# Reading a nanobody's interface with a DUF2218 protein

An aspartate in a loop, flanked by a phenylalanine and a valine, stands out in a largely helical site on the target, a DUF2218 domain-containing protein from Donghicola. The binder is a nanobody, numbered sequentially along its chain, with binding loops CDR1, CDR2 and CDR3. Every structure and change in binding described here comes from computation, not measurement.

Target sequence: MKTFTIFRTDNASRYLQQLCKHFQHKTEVVFTATEGRCVFDVATAQMIAGDDLLKVTIEAEDAAGLERGQNVIWKHLERFAFRESLPAPDWQIV

Starting nanobody: QVQLQESGGGLVQAGGSLRLSCAASGRTDSDYVMGWFRQAPGKEREFVATVDWDYGSTVYADFVKGRFTLSRDNAKNMVYLQMNSLKPEDTAVYYCGAIDALRVKSASNKDNYWGQGTQVTVSS

Modelled complex:
């Protein structure tokens, strides 16, 4: 199962790198300034940073894992983006 | 520091129900979720269920099969495990935990916090 969302922000690469650096101490993470992949035990997150958007895709085996992965990403991004008020994500089926 | 106190364990006949409670105190950062693990004699501690404080989402072990329901009361800092249709194989010490959100199924993660445990015994 896959869902994605797009965050509109000029800080996409910065947020991608902050998220990946935070998670890499606890789980398998591979990233560059524009792409990232984080493997959690119930979901996998894929991120792509453009100039004004951050696309996040969550993949999991079931709806529970999907929701956990979505919440992990949003919970941390919301904190890192404290200087701007990003709207809560609207996750779309892929 | 997080302090966790379980209650509600006891002896129950097969097919019966029991509700476990966990009172949490102290602070955790956003890297933790709350949950239940169990350990039967001679076995390793195994994942039962976790719930996210902020969003209420739950993850259950496959053996639960809808028999258990995890819920929370954020105003009271309480987490509950409603256990229905209990079987003798559910007999174990049940531990409340503050669990690493990235490794919600791992009992061996050193960053997890645990309560003292509460005994659940299911007789036939």
């Amino acid at each position: 199962m896959k869902t994605f969302t797009i965050f509109r922000t000029d800080n996409a690469s910065r947020y991608l790198q902050q998220l990946c650096k935070h998670f890499q101490h606890k789980t398998e993470v591979v990233f560059t300034a524009t792409e990232g992949r984080c493997v959690f035990d119930v979901a996998t997150a894929q991120m792509i940073a453009g100039d004004d958007l951050l696309k996040v895709t969550i993949e999991a085996e079931d709806a529970a894992g999907l929701e956990r992965g979505q919440n992990v990403i949003w919970k941390h991004l919301e904190r890192f983006a404290f200087r701007e008020s990003l709207p809560a994500p609207d996750w779309q089926i892929v | 520091q997080v302090q966790l106190q379980e209650s509600g364990g006891g002896l129950v006949q097969a097919g019966g129900s029991l509700r476990l409670s966990c009172a949490a105190s102290g602070r955790t950062d956003s890297d933790y979720v709350m949950g239940w693990f169990r350990q039967a004699p001679g076995k390793e501690r195994e994942f039962v269920a976790t719930v996210d404080w902020d969003y209420g989402s739950t993850v259950y072990a496959d053996f639960v099969k809808g028999r258990f329901t995890l819920s929370r009361d954020n105003a009271k800092n309480m987490v509950y495990l409603q256990m229905n249709s209990l079987k003798p194989e559910d007999t174990a010490v049940y531990y409340c935990g503050a669990i690493d959100a990235l490794r919600v199924k791992s009992a061996s993660n050193k960053d997890n916090y645990w309560g003292q445990g509460t005994q659940v015994t299911v007789s036939s």

Each candidate is compared with the parent, the best design so far, and its swaps carry forward only if it becomes the new parent. The starting nanobody cannot be placed on the target with confidence.

## Across the binding loops

Does tryptophan in place of Val59, in CDR2, make a better, worse or equivalent binder? About equivalent, by prediction. Trp59 lies against the target's Ala64 and Arg68 and hydrogen-bonds to the Ala64 backbone, but these contacts bring no evident advantage.

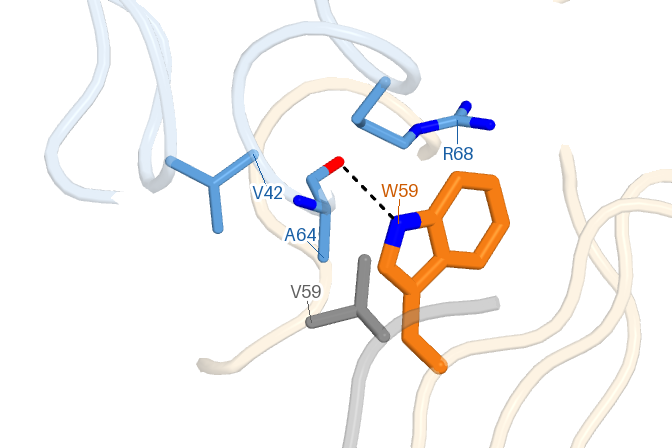
Tryptophan (orange) in place of Val59 (gray), with target residues Val42, Ala64 and Arg68 (blue). Dashes in these pictures mark polar contacts in a single prediction; the description keeps to bonds found in a majority of the models.

Do aspartate in place of Thr50 in CDR2 and glutamine in place of Leu102 in CDR3 make the association less stable? Yes, it is predicted to be less stable. Both side chains become more polar, but neither parent nor candidate has a reliable placement, so contacts cannot explain the decline.

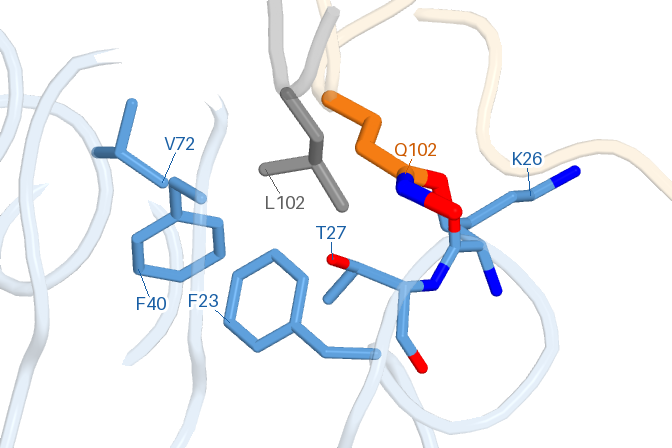
Glutamine in place of Leu102, with target Phe23, Phe40 and Val72.

Is isoleucine in place of Val51 in CDR2, with threonine in place of Val104 in CDR3, an upgrade? No, the prediction is more of a sidegrade. Ile51 only grazes the target's Arg68, and Thr104 its Val42, which may be why little changes.

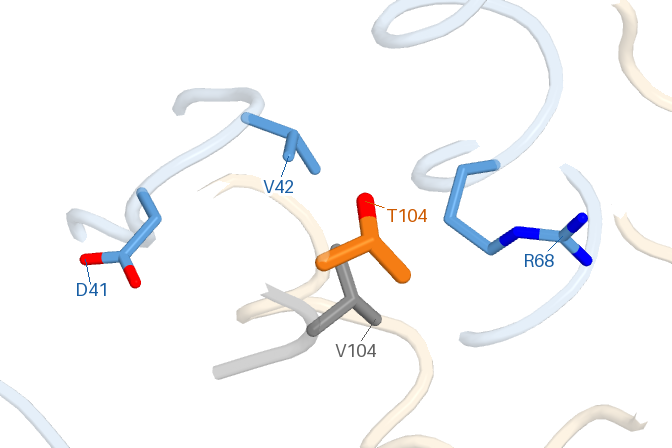
Threonine in place of Val104, with target Asp41, Val42 and Arg68.

Do threonine in place of Asp31 in CDR1 and tyrosine in place of Ser57 in CDR2 hurt binding? Yes, they hurt predicted binding. One removes a charge and the other adds bulk, but without a dependable model of the complex the cause stays open.

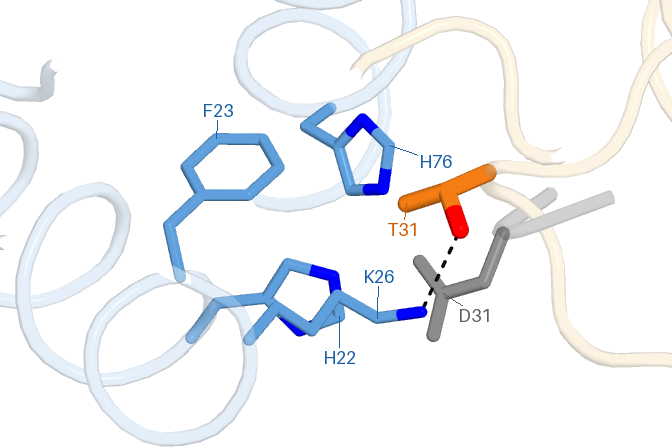
Threonine in place of Asp31, with target His22, Lys26 and His76.

Is binding better with isoleucine in place of Ser30, in CDR1, or not? Better, the prediction says, and this candidate becomes the parent. Where serine had no trustworthy position, Ile30 rests against the target's Lys75, His76 and Arg79. Lysine and arginine carry their charges on long hydrocarbon stems, which probably offer isoleucine a nonpolar surface.

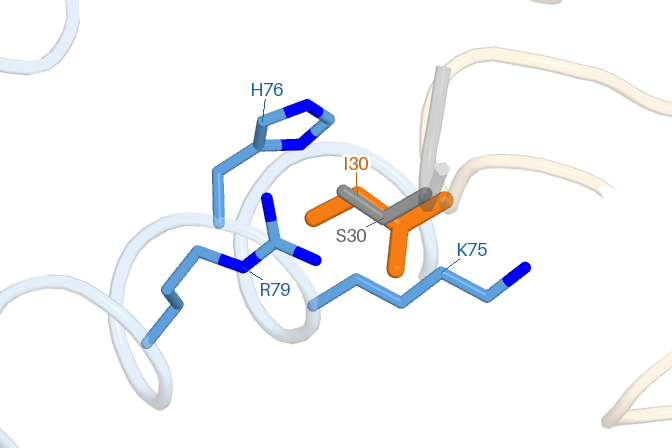
Isoleucine in place of Ser30, with target Lys75, His76 and Arg79.

With valine in place of Leu102 and threonine in place of Arg103, both in CDR3, does the candidate bind less or more avidly than the parent? Far more avidly, as modelled, and both swaps carry forward. Like leucine, Val102 nestles among the target's Phe23, Lys26, Phe40 and Val72 and hydrogen-bonds to its Asp41, backbone to backbone. Thr103 gives up arginine's hydrogen bond to the Lys26 backbone and only brushes Lys26 and Asp41.

Elsewhere, binder Asp100 gains packing and a salt bridge with Lys26, binder Asp31 stops packing there, and the binder's Thr50 backbone bonds to target Arg68. Valine may fit more easily, or removing a positive charge near Lys26 may help, but the effects cannot be separated.

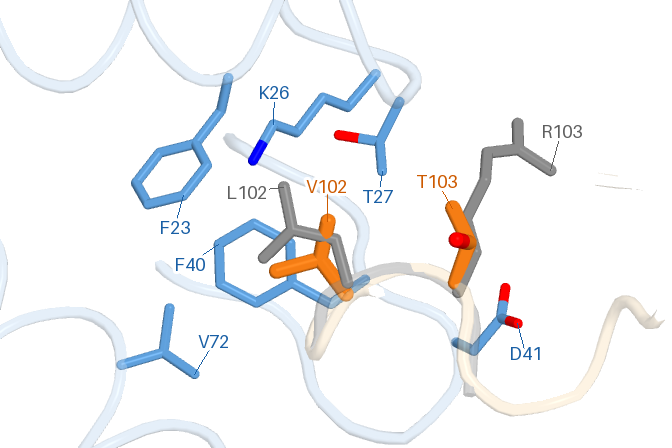
Valine in place of Leu102 and threonine in place of Arg103, with target Phe23, Lys26, Phe40 and Asp41.

## The helix bearing the target's Arg68 and Lys75

Do asparagine in place of Asp54 in CDR2 and proline in place of Ser106 in CDR3 give a better, worse or equivalent binder? A far worse one, by prediction. Asp54's salt bridge to target Lys75 and Ser106's faint contact with target Asp41 disappear, and neither replacement holds a steady contact. The nanobody shifts, gaining some contacts along the helix and losing others. The missing charge or proline's rigidity could be responsible.

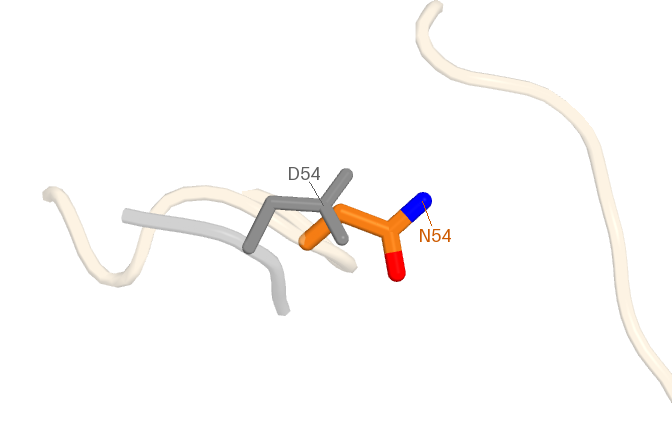
Asparagine in place of Asp54, with the old binder laid onto the new pose and no target residue close enough to draw.

Do aspartate in place of Thr50 and leucine in place of Ser57, both in CDR2, destabilize the association? Yes, it is expected to be far less stable. Both original residues hydrogen-bond to target Arg68, and Ser57 also leans on target Glu67. The candidate cannot be placed reliably, so disruption of these contacts is only a plausible explanation.

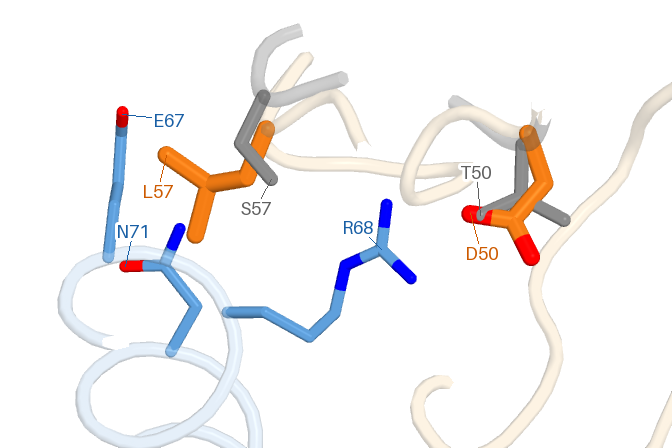
Leucine in place of Ser57 and aspartate in place of Thr50, laid onto the earlier pose, with target Glu67, Arg68 and Asn71.

## The phenylalanine patch and CDR1

Is serine in place of Asp31 in CDR1, with isoleucine in place of Val102 in CDR3, an upgrade? No, it is a large predicted downgrade. Asp31 hydrogen-bonds to the target's His22 and His76 and forms a salt bridge with its Lys26, whereas serine only hydrogen-bonds to Lys26. Ile102 keeps valine's contacts and also reaches target Thr27. Lost polar contacts, crowding or both may be the cause.

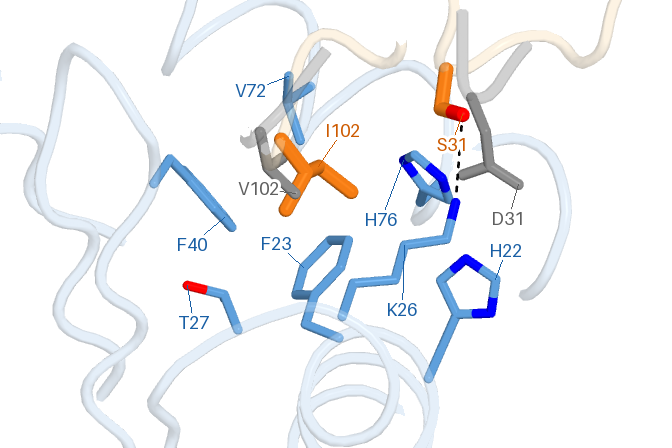
Isoleucine in place of Val102 and serine in place of Asp31, with target His22, Lys26, Thr27 and His76.

Do glutamate in place of Asp29 in CDR1 and threonine in place of Val102 hurt binding? Yes, modelled binding suffers. Despite keeping the charge, Glu29 loses the salt bridge to target Arg79. Thr102 retains the target's Phe23, Phe40 and Asp41 but loses Lys26 and Val72, and binder Asp100 stops packing against Lys26. Threonine has valine's shape, but its hydroxyl may suit this greasy patch poorly.

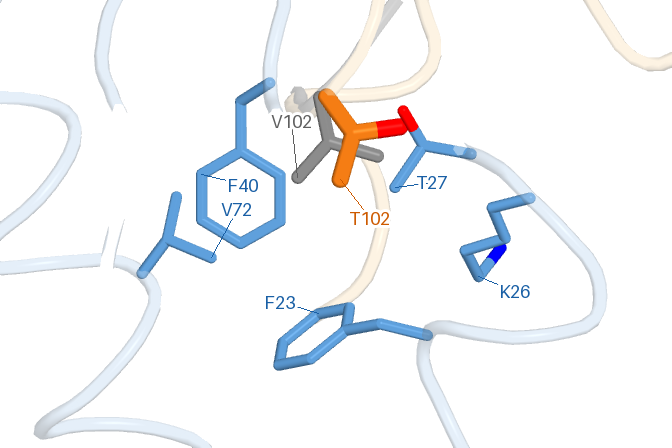
Threonine in place of Val102, with target Phe23, Lys26, Phe40 and Val72.

Is binding better with aspartate in place of Ile30 and leucine in place of Val102, or not? It is not: predicted binding is far worse. Ile30's packing on the target helix and Val102's among the phenylalanines give way to an uncertain placement. Leucine occupies that patch in an earlier parent, which casts suspicion on Asp30 without isolating it.

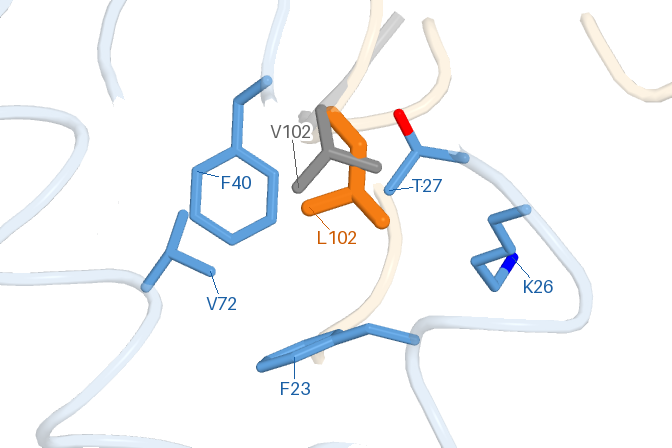
Leucine in place of Val102, with target Phe23, Phe40 and Val72.

## The loop around the target's Asp41

Does proline in place of Val104, in CDR3, make a better, worse or equivalent binder? A worse one, as computed. Proline presses against the target's Asp41 and Val42, and binder Lys105 gains contact with Val42, but valine's backbone hydrogen bond to Asp41 is gone. Proline has no backbone NH to donate, and the extra packing apparently cannot compensate.

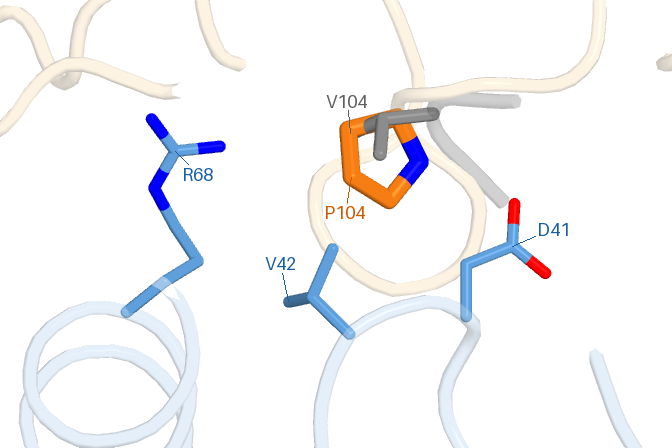
Proline in place of Val104, with target Asp41, Val42 and Arg68.

Do leucine in place of Val51 in CDR2 and alanine in place of Lys105 in CDR3 make the association less stable? Yes, predicted stability falls sharply. Ala105 preserves lysine's packing and backbone hydrogen bond with target Asp41, while Leu51 loses a glancing contact with target Arg68. The backbones of binder Thr50 and Ser57 also release Arg68, although binder Tyr55 gains target Trp74. This suggests an unfavorable rearrangement of CDR2.

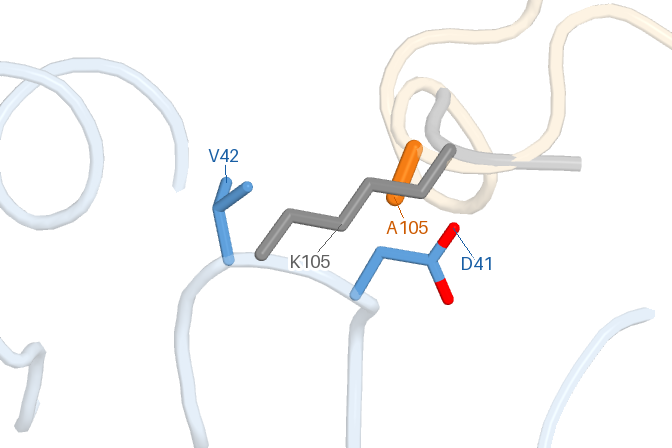
Alanine in place of Lys105, with target Asp41 and Val42.

Is proline in place of Val104, with arginine in place of Lys105, an upgrade? No, it is a predicted downgrade. Arg105 keeps lysine's contacts, adds a salt bridge to target Asp41 and a hydrogen bond to its backbone, and reaches target Val42. Yet Pro104 again trades its backbone bond for packing, and binder Val59 and Asp100 lose packing against target Arg68 and Lys26, respectively. Arginine seems unable to offset the proline.

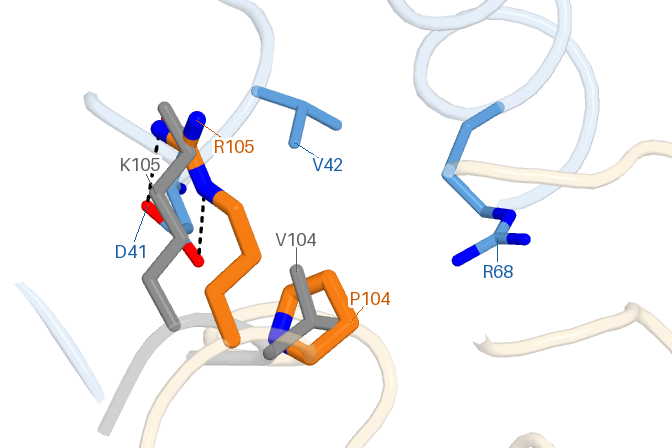
Arginine in place of Lys105 and proline in place of Val104, with target Asp41, Val42 and Arg68.

## The helical face opposite CDR1 and CDR2

Does isoleucine in place of Asp52, in CDR2, hurt binding? Yes, predicted binding suffers greatly. A salt bridge to target Lys75 is exchanged for packing against target Arg68 and Asn71. Binder Val33 and Val59 also lose their packing with Arg68, and Val59 with target Ala64. The negative charge probably matters more here than nonpolar contact.

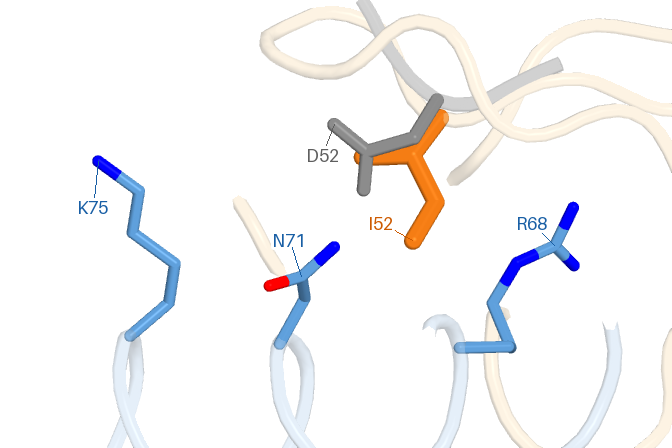
Isoleucine in place of Asp52, with target Arg68, Asn71 and Lys75.

Is binding better with serine in place of Ile30, or not? No, it is expected to be worse. Serine still touches target Lys75 and hydrogen-bonds to target Arg79, but no longer packs against Arg79 or His76. This reversal supports the inference that nonpolar bulk suits the spot.

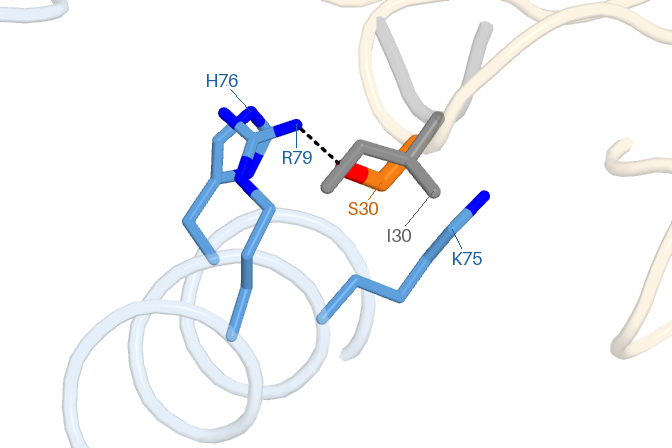
Serine in place of Ile30, with target Lys75, His76 and Arg79.

With aspartate in place of Ser57 in CDR2 and asparagine in place of Thr103 in CDR3, is binding less or more avid? Far more avid, by prediction, and this candidate becomes the parent. Where serine hydrogen-bonds to target Arg68, Asp57 forms a salt bridge, while lying against the target's Glu67, Arg68 and Asn71 and hydrogen-bonding to Asn71. Asn103 replaces threonine's faint contacts with a hydrogen bond to the target's Lys26 backbone.

Binder Asp52 also gains a salt bridge to Arg68, and binder Tyr55 meets target Trp74. The gains apparently outweigh losses that include binder Asp31's salt bridge and Thr50's backbone bond, though neither swap can be credited alone.

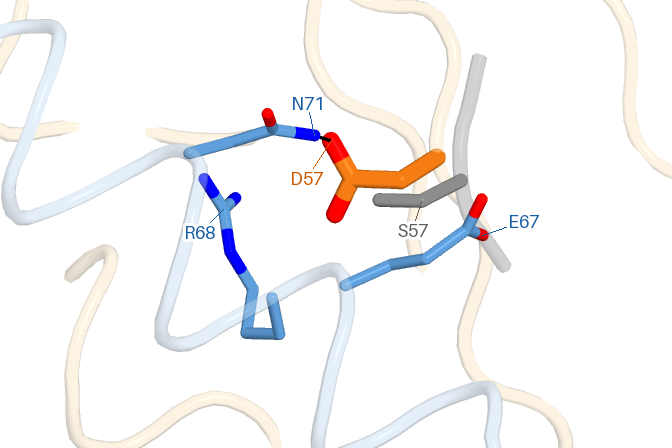
Aspartate in place of Ser57, with target Glu67, Arg68 and Asn71.

Does asparagine in place of Asp31, in CDR1, make a better, worse or equivalent binder? A worse one, as modelled. Asn31 keeps the hydrogen bonds to the target's His22 and His76 and trades packing against its Lys26 for a hydrogen bond, which hardly explains the decline. The cost may lie farther off: binder Val33 and Thr50 regain target Arg68, but Asp52 loses its salt bridge and Asp57 its packing there, and binder Tyr55 stops packing against target Trp74.

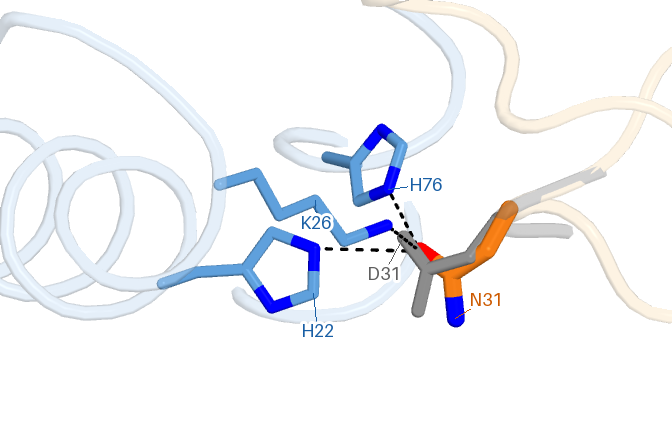
Asparagine in place of Asp31, with target His22, Lys26 and His76.

## The whole interface

The best design carries Ile30, Asp57, Val102 and Asn103. It is predicted to bind far better than the start, and its interface is modelled with confidence.

Its sequence: QVQLQESGGGLVQAGGSLRLSCAASGRTDIDYVMGWFRQAPGKEREFVATVDWDYGDTVYADFVKGRFTLSRDNAKNMVYLQMNSLKPEDTAVYYCGAIDAVNVKSASNKDNYWGQGTQVTVSS

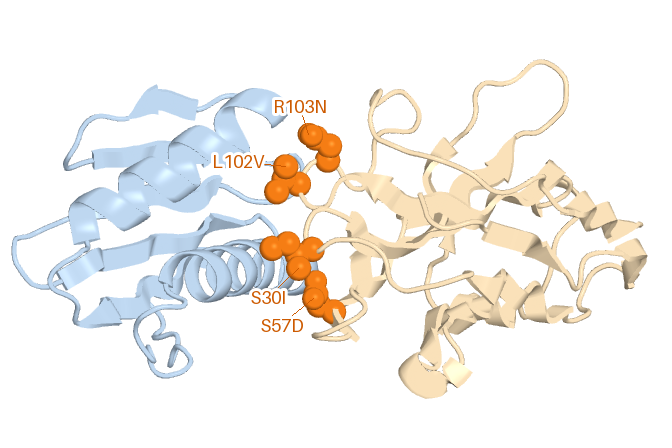
The final complex, with the target pale blue, the binder pale orange and side chains that differ from the start as orange spheres.

The predictions favor acidic side chains facing the target's basic ones. Binder Asp52, Asp54 and Asp57 engage target Arg68 and Lys75, binder Asp100 pairs with target Lys26, and binder Asp31 bonds to target His22 and His76. Nonpolar packing completes the fit: isoleucine at binder position 30 against the helix, Tyr55 against target Trp74, and a compact valine at 102 against the target's phenylalanines. In CDR3, neutral Asn103 bonds to the target's Lys26 backbone, while the backbones of residues 102, 104 and 105 hold target Asp41.

The predictions argue against serine at binder position 30, asparagine at 31, isoleucine at 52 and proline at 104. Removing the charge at 54, placing aspartate at 50, adding bulk at 57, or making 102 larger or polar also looks unfavorable, though that evidence comes only from paired swaps.